# Antibody Fv edits against ribosomal RNA large subunit methyltransferase H

The site addressed here on bacterial ribosomal RNA large subunit methyltransferase H poses a problem of mixed chemistry. Nonpolar side chains from a helix, neighboring strands and loops lie among acidic and basic residues, so an antibody must cover hydrophobic surface while accommodating charges of both signs.

Target sequence: MKIRLISIGRTEDDYIRIGAEHFIRQLRVYNPLEEIRIKGVKAGVREDVSKSLDLEGEKILKRLNPRDRVILLDRLGKGMTSEAFACFLDEALKAPVRSVSFVIGSAEGVSGSIRKRSDGILSLSKMTLTHELTRLLLLEQIYRGFTILRGKRYHR

Starting Fv: VH: QVQLVQSGAEVKKPGASVKVSCKASGYSLTGYLFHWVRQAPGQGLEWMGETLIGYPGVTYNEKFKGKATMTRDTSTSTAYMELSSLRSEDTAVYYCTIRRLLSPYFDYWGQGTLVTVSS VL: DIVMTQTPLSLSVTPGQPASISCRSSQSLAYQQPFNSLEWYLQKPGQSPKLLIYKADDRYSGVPDRFSGSGSGTGFTLKISRVEAEDVGVYYCFQNYNNPQTFGGGTKLEIK

Computed backbone of the complex, before any changes:
Amino acid sequence: MKIRLISIGRTEDDYIRIGAEHFIRQLRVYNPLEEIRIKGVKAGVREDVSKSLDLEGEKILKRLNPRDRVILLDRLGKGMTSEAFACFLDEALKAPVRSVSFVIGSAEGVSGSIRKRSDGILSLSKMTLTHELTRLLLLEQIYRGFTILRGKRYHR
Amino acid sequence: QVQLVQSGAEVKKPGASVKVSCKASGYSLTGYLFHWVRQAPGQGLEWMGETLIGYPGVTYNEKFKGKATMTRDTSTSTAYMELSSLRSEDTAVYYCTIRRLLSPYFDYWGQGTLVTVSS
Amino acid sequence: DIVMTQTPLSLSVTPGQPASISCRSSQSLAYQQPFNSLEWYLQKPGQSPKLLIYKADDRYSGVPDRFSGSGSGTGFTLKISRVEAEDVGVYYCFQNYNNPQTFGGGTKLEIK
């Protein structure tokens, strides 16, 4: 699988679940996406959140191939237009031995080890979004990127 | 391996224009940002701007707006930079270099193009 | 604009001895630690720049392990544990955190 999405947590809301399934299904026409959902680690009362993030980070790292191009989602990362993102996806498809793995952490973010492993940090919006809304928006933007590459009317 | 081959050295008079090319050999580099960097004689490196191959997008260092015009030809994986209204202080080596979108470094550099502006 | 300040402006080093080059940015280059948008390049005489270090401390493939980078936020260091004749040239730090992207002023390394 050339494009992967690794995310922490479970989907509780139907509108997110239905929307995400829709875009994942639509992507099969262009380029299948491998989604990896990892169970989050809850911090106890007065427990250091960084320990929970480190445990989640270990789980994420186990799912990454050493040659993967890792893109962390965070509102403070670099933004781009949908057209530039389409170019990014197109380049990723031309790398036959590499996968692009998008990473979305929990509501508390990700560990320092995931930040160090990341090859880049992508922002979909400067506004704060829940991690599940970020997941849905990313799936839509990946789909939109492929429609741009194929000249489809979805992207206006 | 990608190679960036730039056009040859140019000697120009003040007031003229010059267009420097930078061609990527081998595969299409859609999804790469072509950057231009100048180096005046005996001076350091200075970032001039970037252009995206495969889709419209140019970002200029404000210092070079109006002086430099960056274009590209996606079908040949070639970036261009035109310098207008040349003055003696535009004498420099102009490098092209590339960076993949969201990449933490410049992968490859062209050999540089010397532009000399003299009366 | 992010100003990148390198020190020293030049170094004269006896072969086999260590060298250290400092780079300071006028504002933080960290999205959050430890991801820093700081790169080091070497321009040997008559050549194009070549990448040495990215993300402040990651060595590019094929770069000898005598080169190491360190630092975070606003202060960064490139170290050469044992200088060789082939290390002669001008070293530049570079930030890709904000536009305009900017280089440091350069540090010229020479052999005594």

Residues are numbered sequentially along each chain, without an antibody numbering scheme. All structures and changes in binding described here are predictions, not measurements.

In the starting model, the heavy chain lies against the target helix bearing C87, F88 and E91 and reaches the adjacent strands. The light chain covers the target loop around K78 and the stretch from G112 to I121. Each candidate carries a pair of edits and is compared with the best design so far.

## 1. Heavy-chain G31E/L52Y

Heavy-chain G31E/L52Y is strongly disfavored by the calculation, which finds no reliable placement for the Fv. In the starting design, G31 in CDR-H1 grazes target C87 and E91, and L52 in CDR-H2 rests on target A84 and C87. Glutamate may be repelled by E91, and tyrosine may be too bulky against the helix, but the two effects cannot be separated.

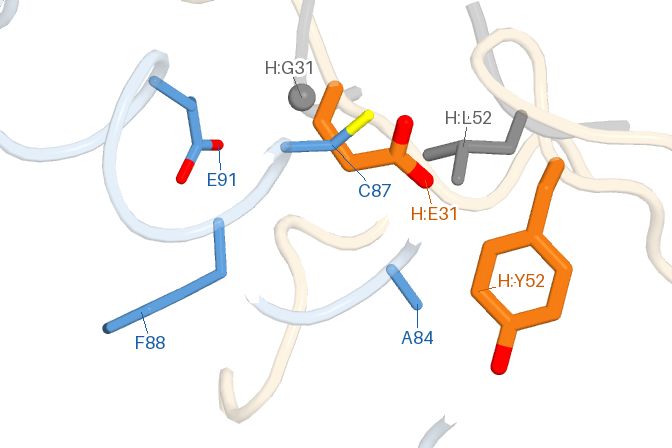
Heavy-chain G31E/L52Y near target A84, C87, F88 and E91, with old side chains in gray, new ones in orange and target residues in blue. Here and below, any dashes link polar atoms that lie close in one sampled model; the discussion ignores those that don't recur across predictions.

## 2. Heavy-chain Y55K/R100Y

With heavy-chain Y55K/R100Y, the predicted loss is large and the binding geometry becomes uncertain. Y55 in CDR-H2 originally lies against target E83, C87 and I148. R100 in CDR-H3 forms a salt bridge with target E91, despite sitting near the like-charged R69. The edits remove both an aromatic surface and an ion pair, and either could matter.

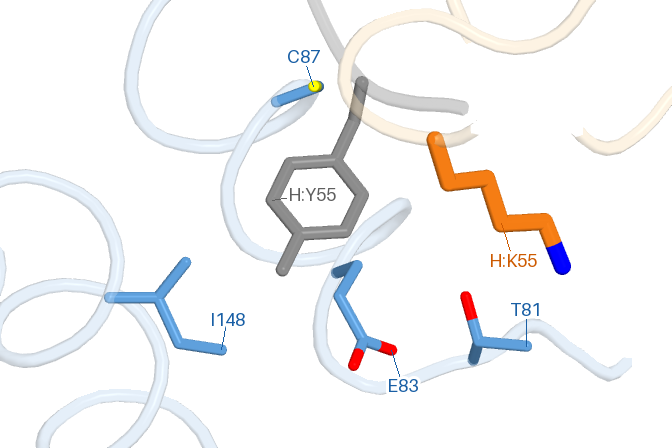
Heavy-chain Y55K, laid onto the earlier design's pose, with target T81, E83, C87 and I148.

## 3. Heavy-chain P104L and light-chain K55S

Heavy-chain P104L with light-chain K55S is predicted to be very harmful, and no dependable model of the complex emerges. P104 in CDR-H3 only brushes target D119, whereas K55 in CDR-L2 hydrogen bonds to the backbone of target K116 and S118. Serine is probably too short to keep those bonds, and losing proline may loosen CDR-H3. The starting design is kept.

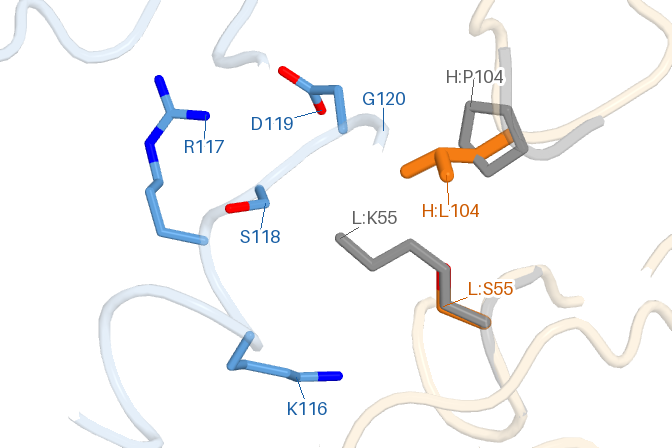
Light-chain K55S and heavy-chain P104L, laid onto the earlier design's pose, beside target residues K116 to G120.

## 4. Heavy-chain Y55F/L101F

The calculation strongly disfavors heavy-chain Y55F/L101F and leaves its orientation on the target unresolved. Y55F removes only a hydroxyl from the ring beside target E83. L101 in CDR-H3 had nestled against target C87 and F88, with its backbone hydrogen bonded to R69. A rigid ring may not fit that space, although a role for the lost hydroxyl cannot be excluded.

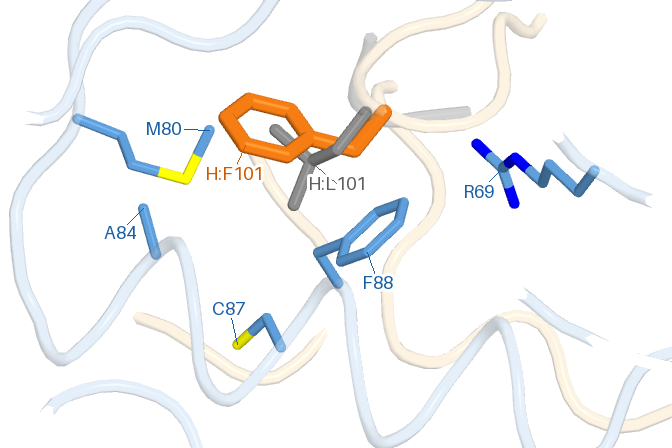
Heavy-chain L101F with target R69, M80, A84, C87 and F88.

## 5. Heavy-chain L101I and light-chain F35Y

Heavy-chain L101I with light-chain F35Y gives a predicted gain and becomes the best design so far. I101 keeps the contacts with target R69, C87 and F88 and also reaches M80. In CDR-L1, F35 lay on target G120 and I121, while Y35 lies on R115 and I121 and hydrogen bonds to the backbone of D119. Elsewhere, heavy-chain T30 gains a hydrogen bond to target D90, and heavy-chain Y32 loses its packing on E91.

Both edits change shape or polarity with little added volume, which plausibly refines an already close fit. Neither can be credited alone.

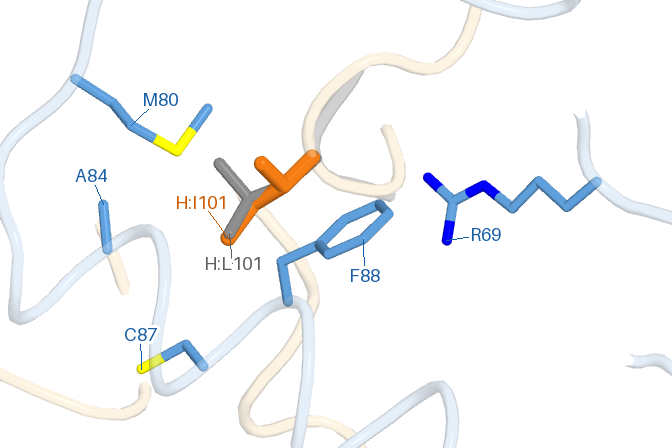
Heavy-chain L101I with target R69, M80, A84, C87 and F88.

## 6. Heavy-chain L52R/L102Q

Heavy-chain L52R/L102Q is predicted to destabilize the complex severely, and no trustworthy arrangement is found. L52 had covered target A84 and C87, while L102 in CDR-H3 sat among target I71, M80, F88 and L122. These surfaces are nonpolar, so arginine and glutamine would probably give up water with little hydrogen bonding in return.

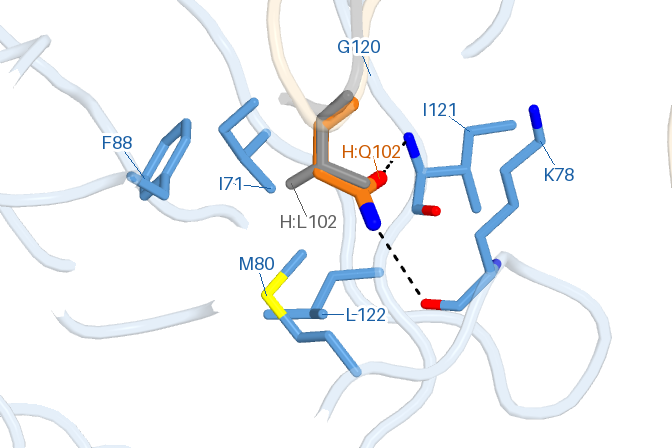
Heavy-chain L102Q among target I71, K78, M80, F88, I121 and L122.

## 7. Heavy-chain Y55W and light-chain P34S

Heavy-chain Y55W with light-chain P34S is predicted to be harmless but offers no clear gain, so it is not adopted. Y55 at this stage rests on target E83, and tryptophan extends to I148 as well. In CDR-L1, S34 meets target R115 in place of proline's contacts with G112 and K116. Target K78 loses a hydrogen bond to light-chain N96 and gains one to the backbone of light-chain Y97. These exchanges may roughly cancel.

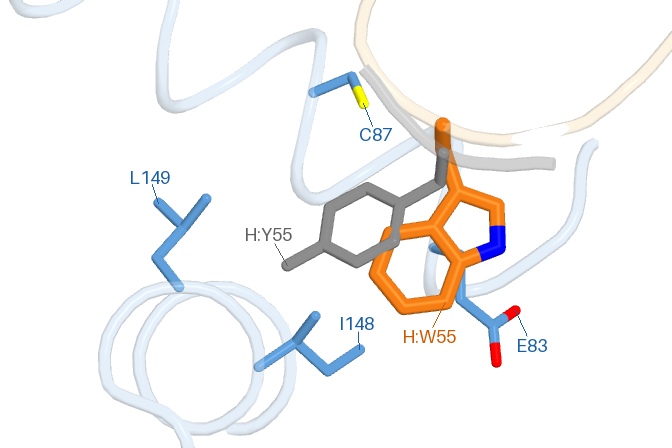
Heavy-chain Y55W with target E83, C87, I148 and L149.

## 8. Heavy-chain G31N/Y55R

A large predicted loss follows heavy-chain G31N/Y55R, with no convincing fit to the target. Asparagine adds a side chain where glycine skimmed target C87 and E91, and arginine replaces the ring on target E83. Like the earlier lysine, arginine could in principle pair with E83, but neither candidate shows a benefit. The accompanying edits may mask one, or the position may prefer a large ring.

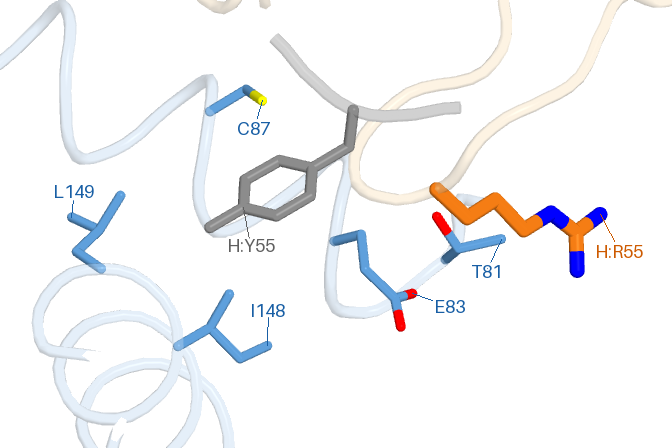
Heavy-chain Y55R, laid onto the earlier design's pose, with target T81, E83, C87, I148 and L149.

## 9. Light-chain Y31L/D58Y

The modelled interface deteriorates with light-chain Y31L/D58Y. L31 in CDR-L1 preserves the tyrosine's contacts with target L76 and I121. In CDR-L2, D58 gives up its salt bridge to target K116, and Y58 instead leans on that residue and hydrogen bonds to its backbone. The lost ion pair is a plausible cause, though the smaller side chain at light-chain position 31 may contribute.

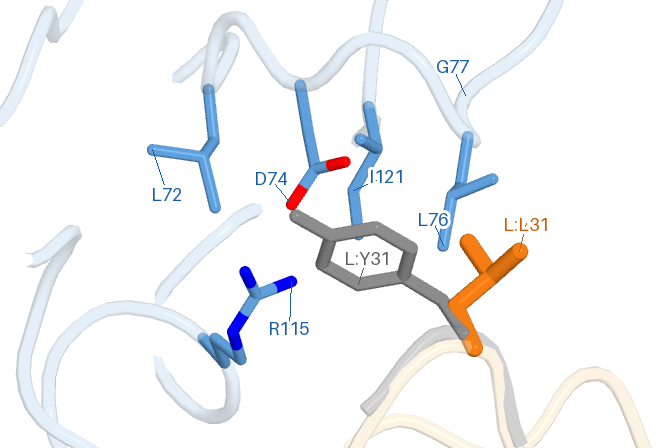
Light-chain Y31L with target D74, L76, G77, R115 and I121.

## 10. Heavy-chain G57E/S103G

Heavy-chain G57E/S103G is favored by the calculation, and both edits are carried forward. G57 in CDR-H2 had no consistent target contact, whereas E57 lies against target T81 and hydrogen bonds to it, although this brings its charge near E83. Position 103 in CDR-H3 only grazes target R69 and D119, as either serine or glycine. The new contact with T81 may outweigh the repulsion, but glycine could also help by relaxing the loop.

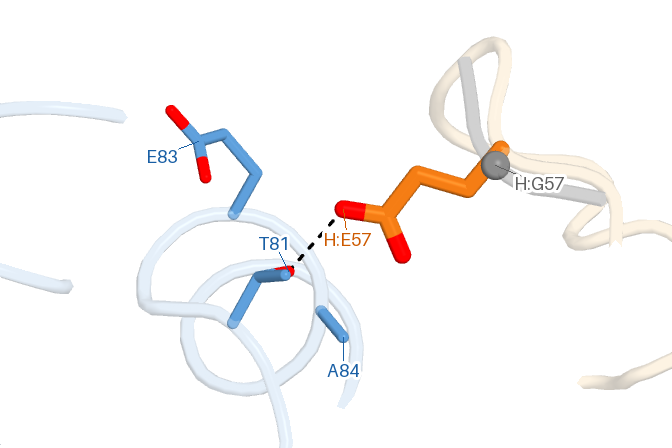
Heavy-chain G57E with target T81, E83 and A84.

## 11. Heavy-chain Y55H and light-chain D58K

Heavy-chain Y55H with light-chain D58K is predicted to destabilize the complex greatly. Histidine still rests on target E83, but K58 scarcely reaches target K116, with which aspartate formed a salt bridge. Heavy-chain E57 also loses its packing on target T81, and light-chain Y31 its packing on K78. Charge reversal beside K116 is a likely contributor, consistent with the milder loss in the candidate carrying neutral Y58.

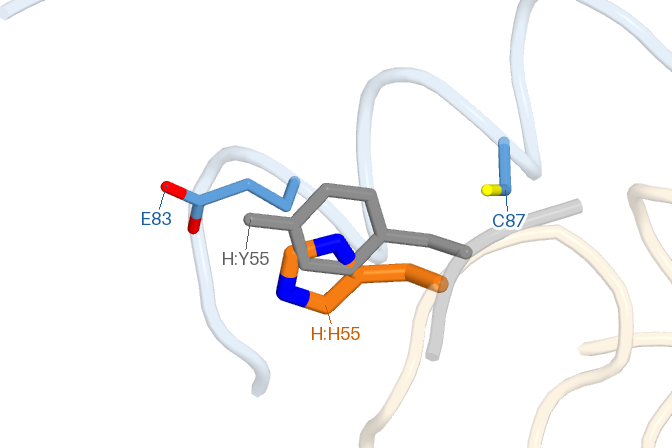
Heavy-chain Y55H with target E83 and C87.

## 12. Heavy-chain G31H and light-chain Y35D

The modelled interface deteriorates sharply with heavy-chain G31H and light-chain Y35D. H31 goes beyond glycine's slight contacts, lying on target C87 and D90 and hydrogen bonding to D90. D35, however, makes no persistent contact where tyrosine covered target R115 and I121, and light-chain Y31 loses contact with G77, K78 and I121. The ring at position 35 may therefore support CDR-L1 as a whole, though histidine is not cleared of a share in the loss.

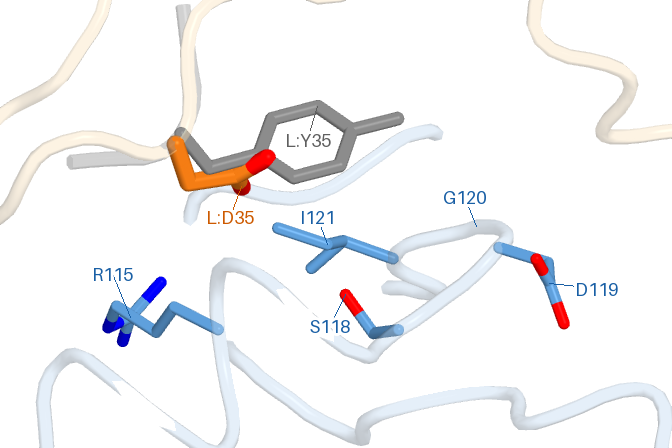
Light-chain Y35D with target R115, S118, D119, G120 and I121.

## 13. Heavy-chain L102M and light-chain Q32N

Heavy-chain L102M with light-chain Q32N is predicted to be harmful. Methionine keeps leucine's contacts with target I71, M80, F88 and L122 but loses K78. In CDR-L1, Q32 rested on target R115, and the shorter asparagine finds no stable partner. Both edits are chemically conservative, suggesting that shape and reach matter as well as polarity.

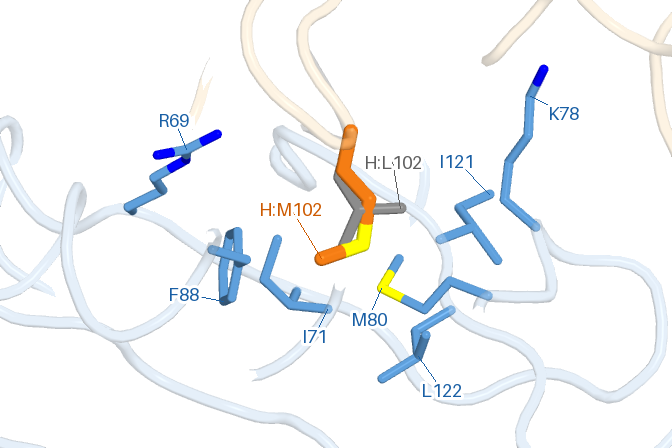
Heavy-chain L102M among target R69, I71, K78, M80, F88 and L122.

## 14. Heavy-chain Y32P/P104Q

The calculation disfavors heavy-chain Y32P/P104Q. In CDR-H1, Y32 again lies on target E91 in the best design so far, and proline hardly reaches it. Q104 turns a marginal contact with target D119 into packing and a hydrogen bond to its backbone. Heavy-chain R100 and I101 gain contacts with target E91, while L102 loses K78. The contacts alone do not explain the loss, which may reflect the backbone cost of adding one proline and removing another.

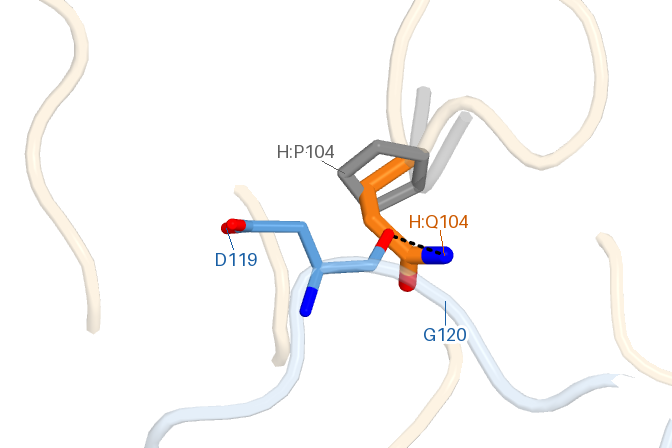
Heavy-chain P104Q with target D119 and G120.

## 15. Heavy-chain G103L and light-chain Y31R

Heavy-chain G103L with light-chain Y31R leaves predicted binding essentially unchanged and is not adopted. L103 presses on target R69 and D119, which glycine only brushed. R31 keeps tyrosine's contacts with target G77, K78 and I121 and trades packing on L76 for a hydrogen bond to its backbone, but places a positive charge near K78. Heavy-chain Y55 gains contact with target C87 and I148, while heavy-chain R100 and I101 lose their packing and hydrogen bond, respectively, to R69. The gains and losses appear to offset each other.

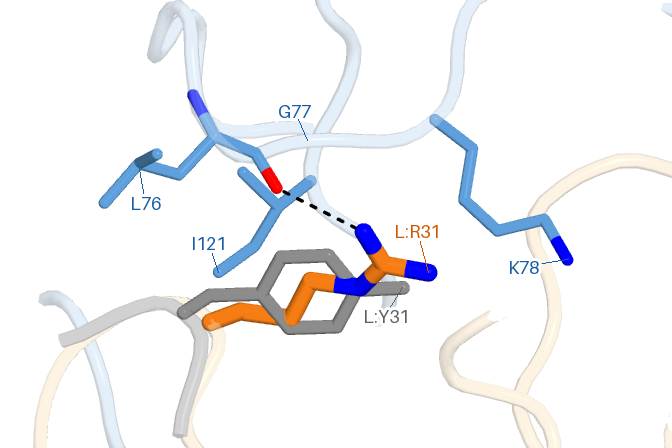
Light-chain Y31R with target L76, G77, K78 and I121.

## The best design and what the site favors

The best design overall is candidate 10, which carries heavy-chain G57E/L101I/S103G and light-chain F35Y. Its interface is modelled with confidence, and the predicted gain over the start is large.

Final Fv: VH: QVQLVQSGAEVKKPGASVKVSCKASGYSLTGYLFHWVRQAPGQGLEWMGETLIGYPEVTYNEKFKGKATMTRDTSTSTAYMELSSLRSEDTAVYYCTIRRILGPYFDYWGQGTLVTVSS VL: DIVMTQTPLSLSVTPGQPASISCRSSQSLAYQQPYNSLEWYLQKPGQSPKLLIYKADDRYSGVPDRFSGSGSGTGFTLKISRVEAEDVGVYYCFQNYNNPQTFGGGTKLEIK

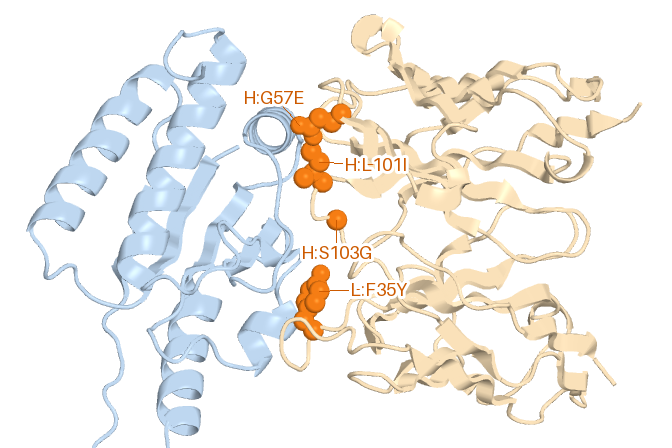
The whole final complex, with the target in pale blue, the Fv in pale orange and side chains that differ from the start as orange spheres.

Because the edits come in pairs, preferences at single positions remain inferences. The predictions favor a branched aliphatic core, with heavy-chain I101 against target M80, C87 and F88, L102 among I71, M80, F88 and L122, and L52 on A84 and C87. Beside it, they favor light-chain Y35 over target R115 and I121, and accept tyrosine or tryptophan at heavy-chain position 55.

Around this core, the favored design supplies matching charges and hydrogen bonds. Light-chain D57 and D58 pair with target K116, and heavy-chain R100 with E91. Light-chain K55 reaches the backbone of target K116 and S118, light-chain N96 and Y97 engage K78, and heavy-chain E57 and T30 meet T81 and D90, respectively. Heavy-chain position 103 and light-chain position 31 appear to allow some variation.

The predictions argue against polar or aromatic replacements for the core aliphatic residues, removing the acid at light-chain position 58, and shortening light-chain Q32, Y35 or K55. They also favor keeping heavy-chain G31 and P104, since every candidate that replaces either is disfavored, even when the new side chain adds a hydrogen bond.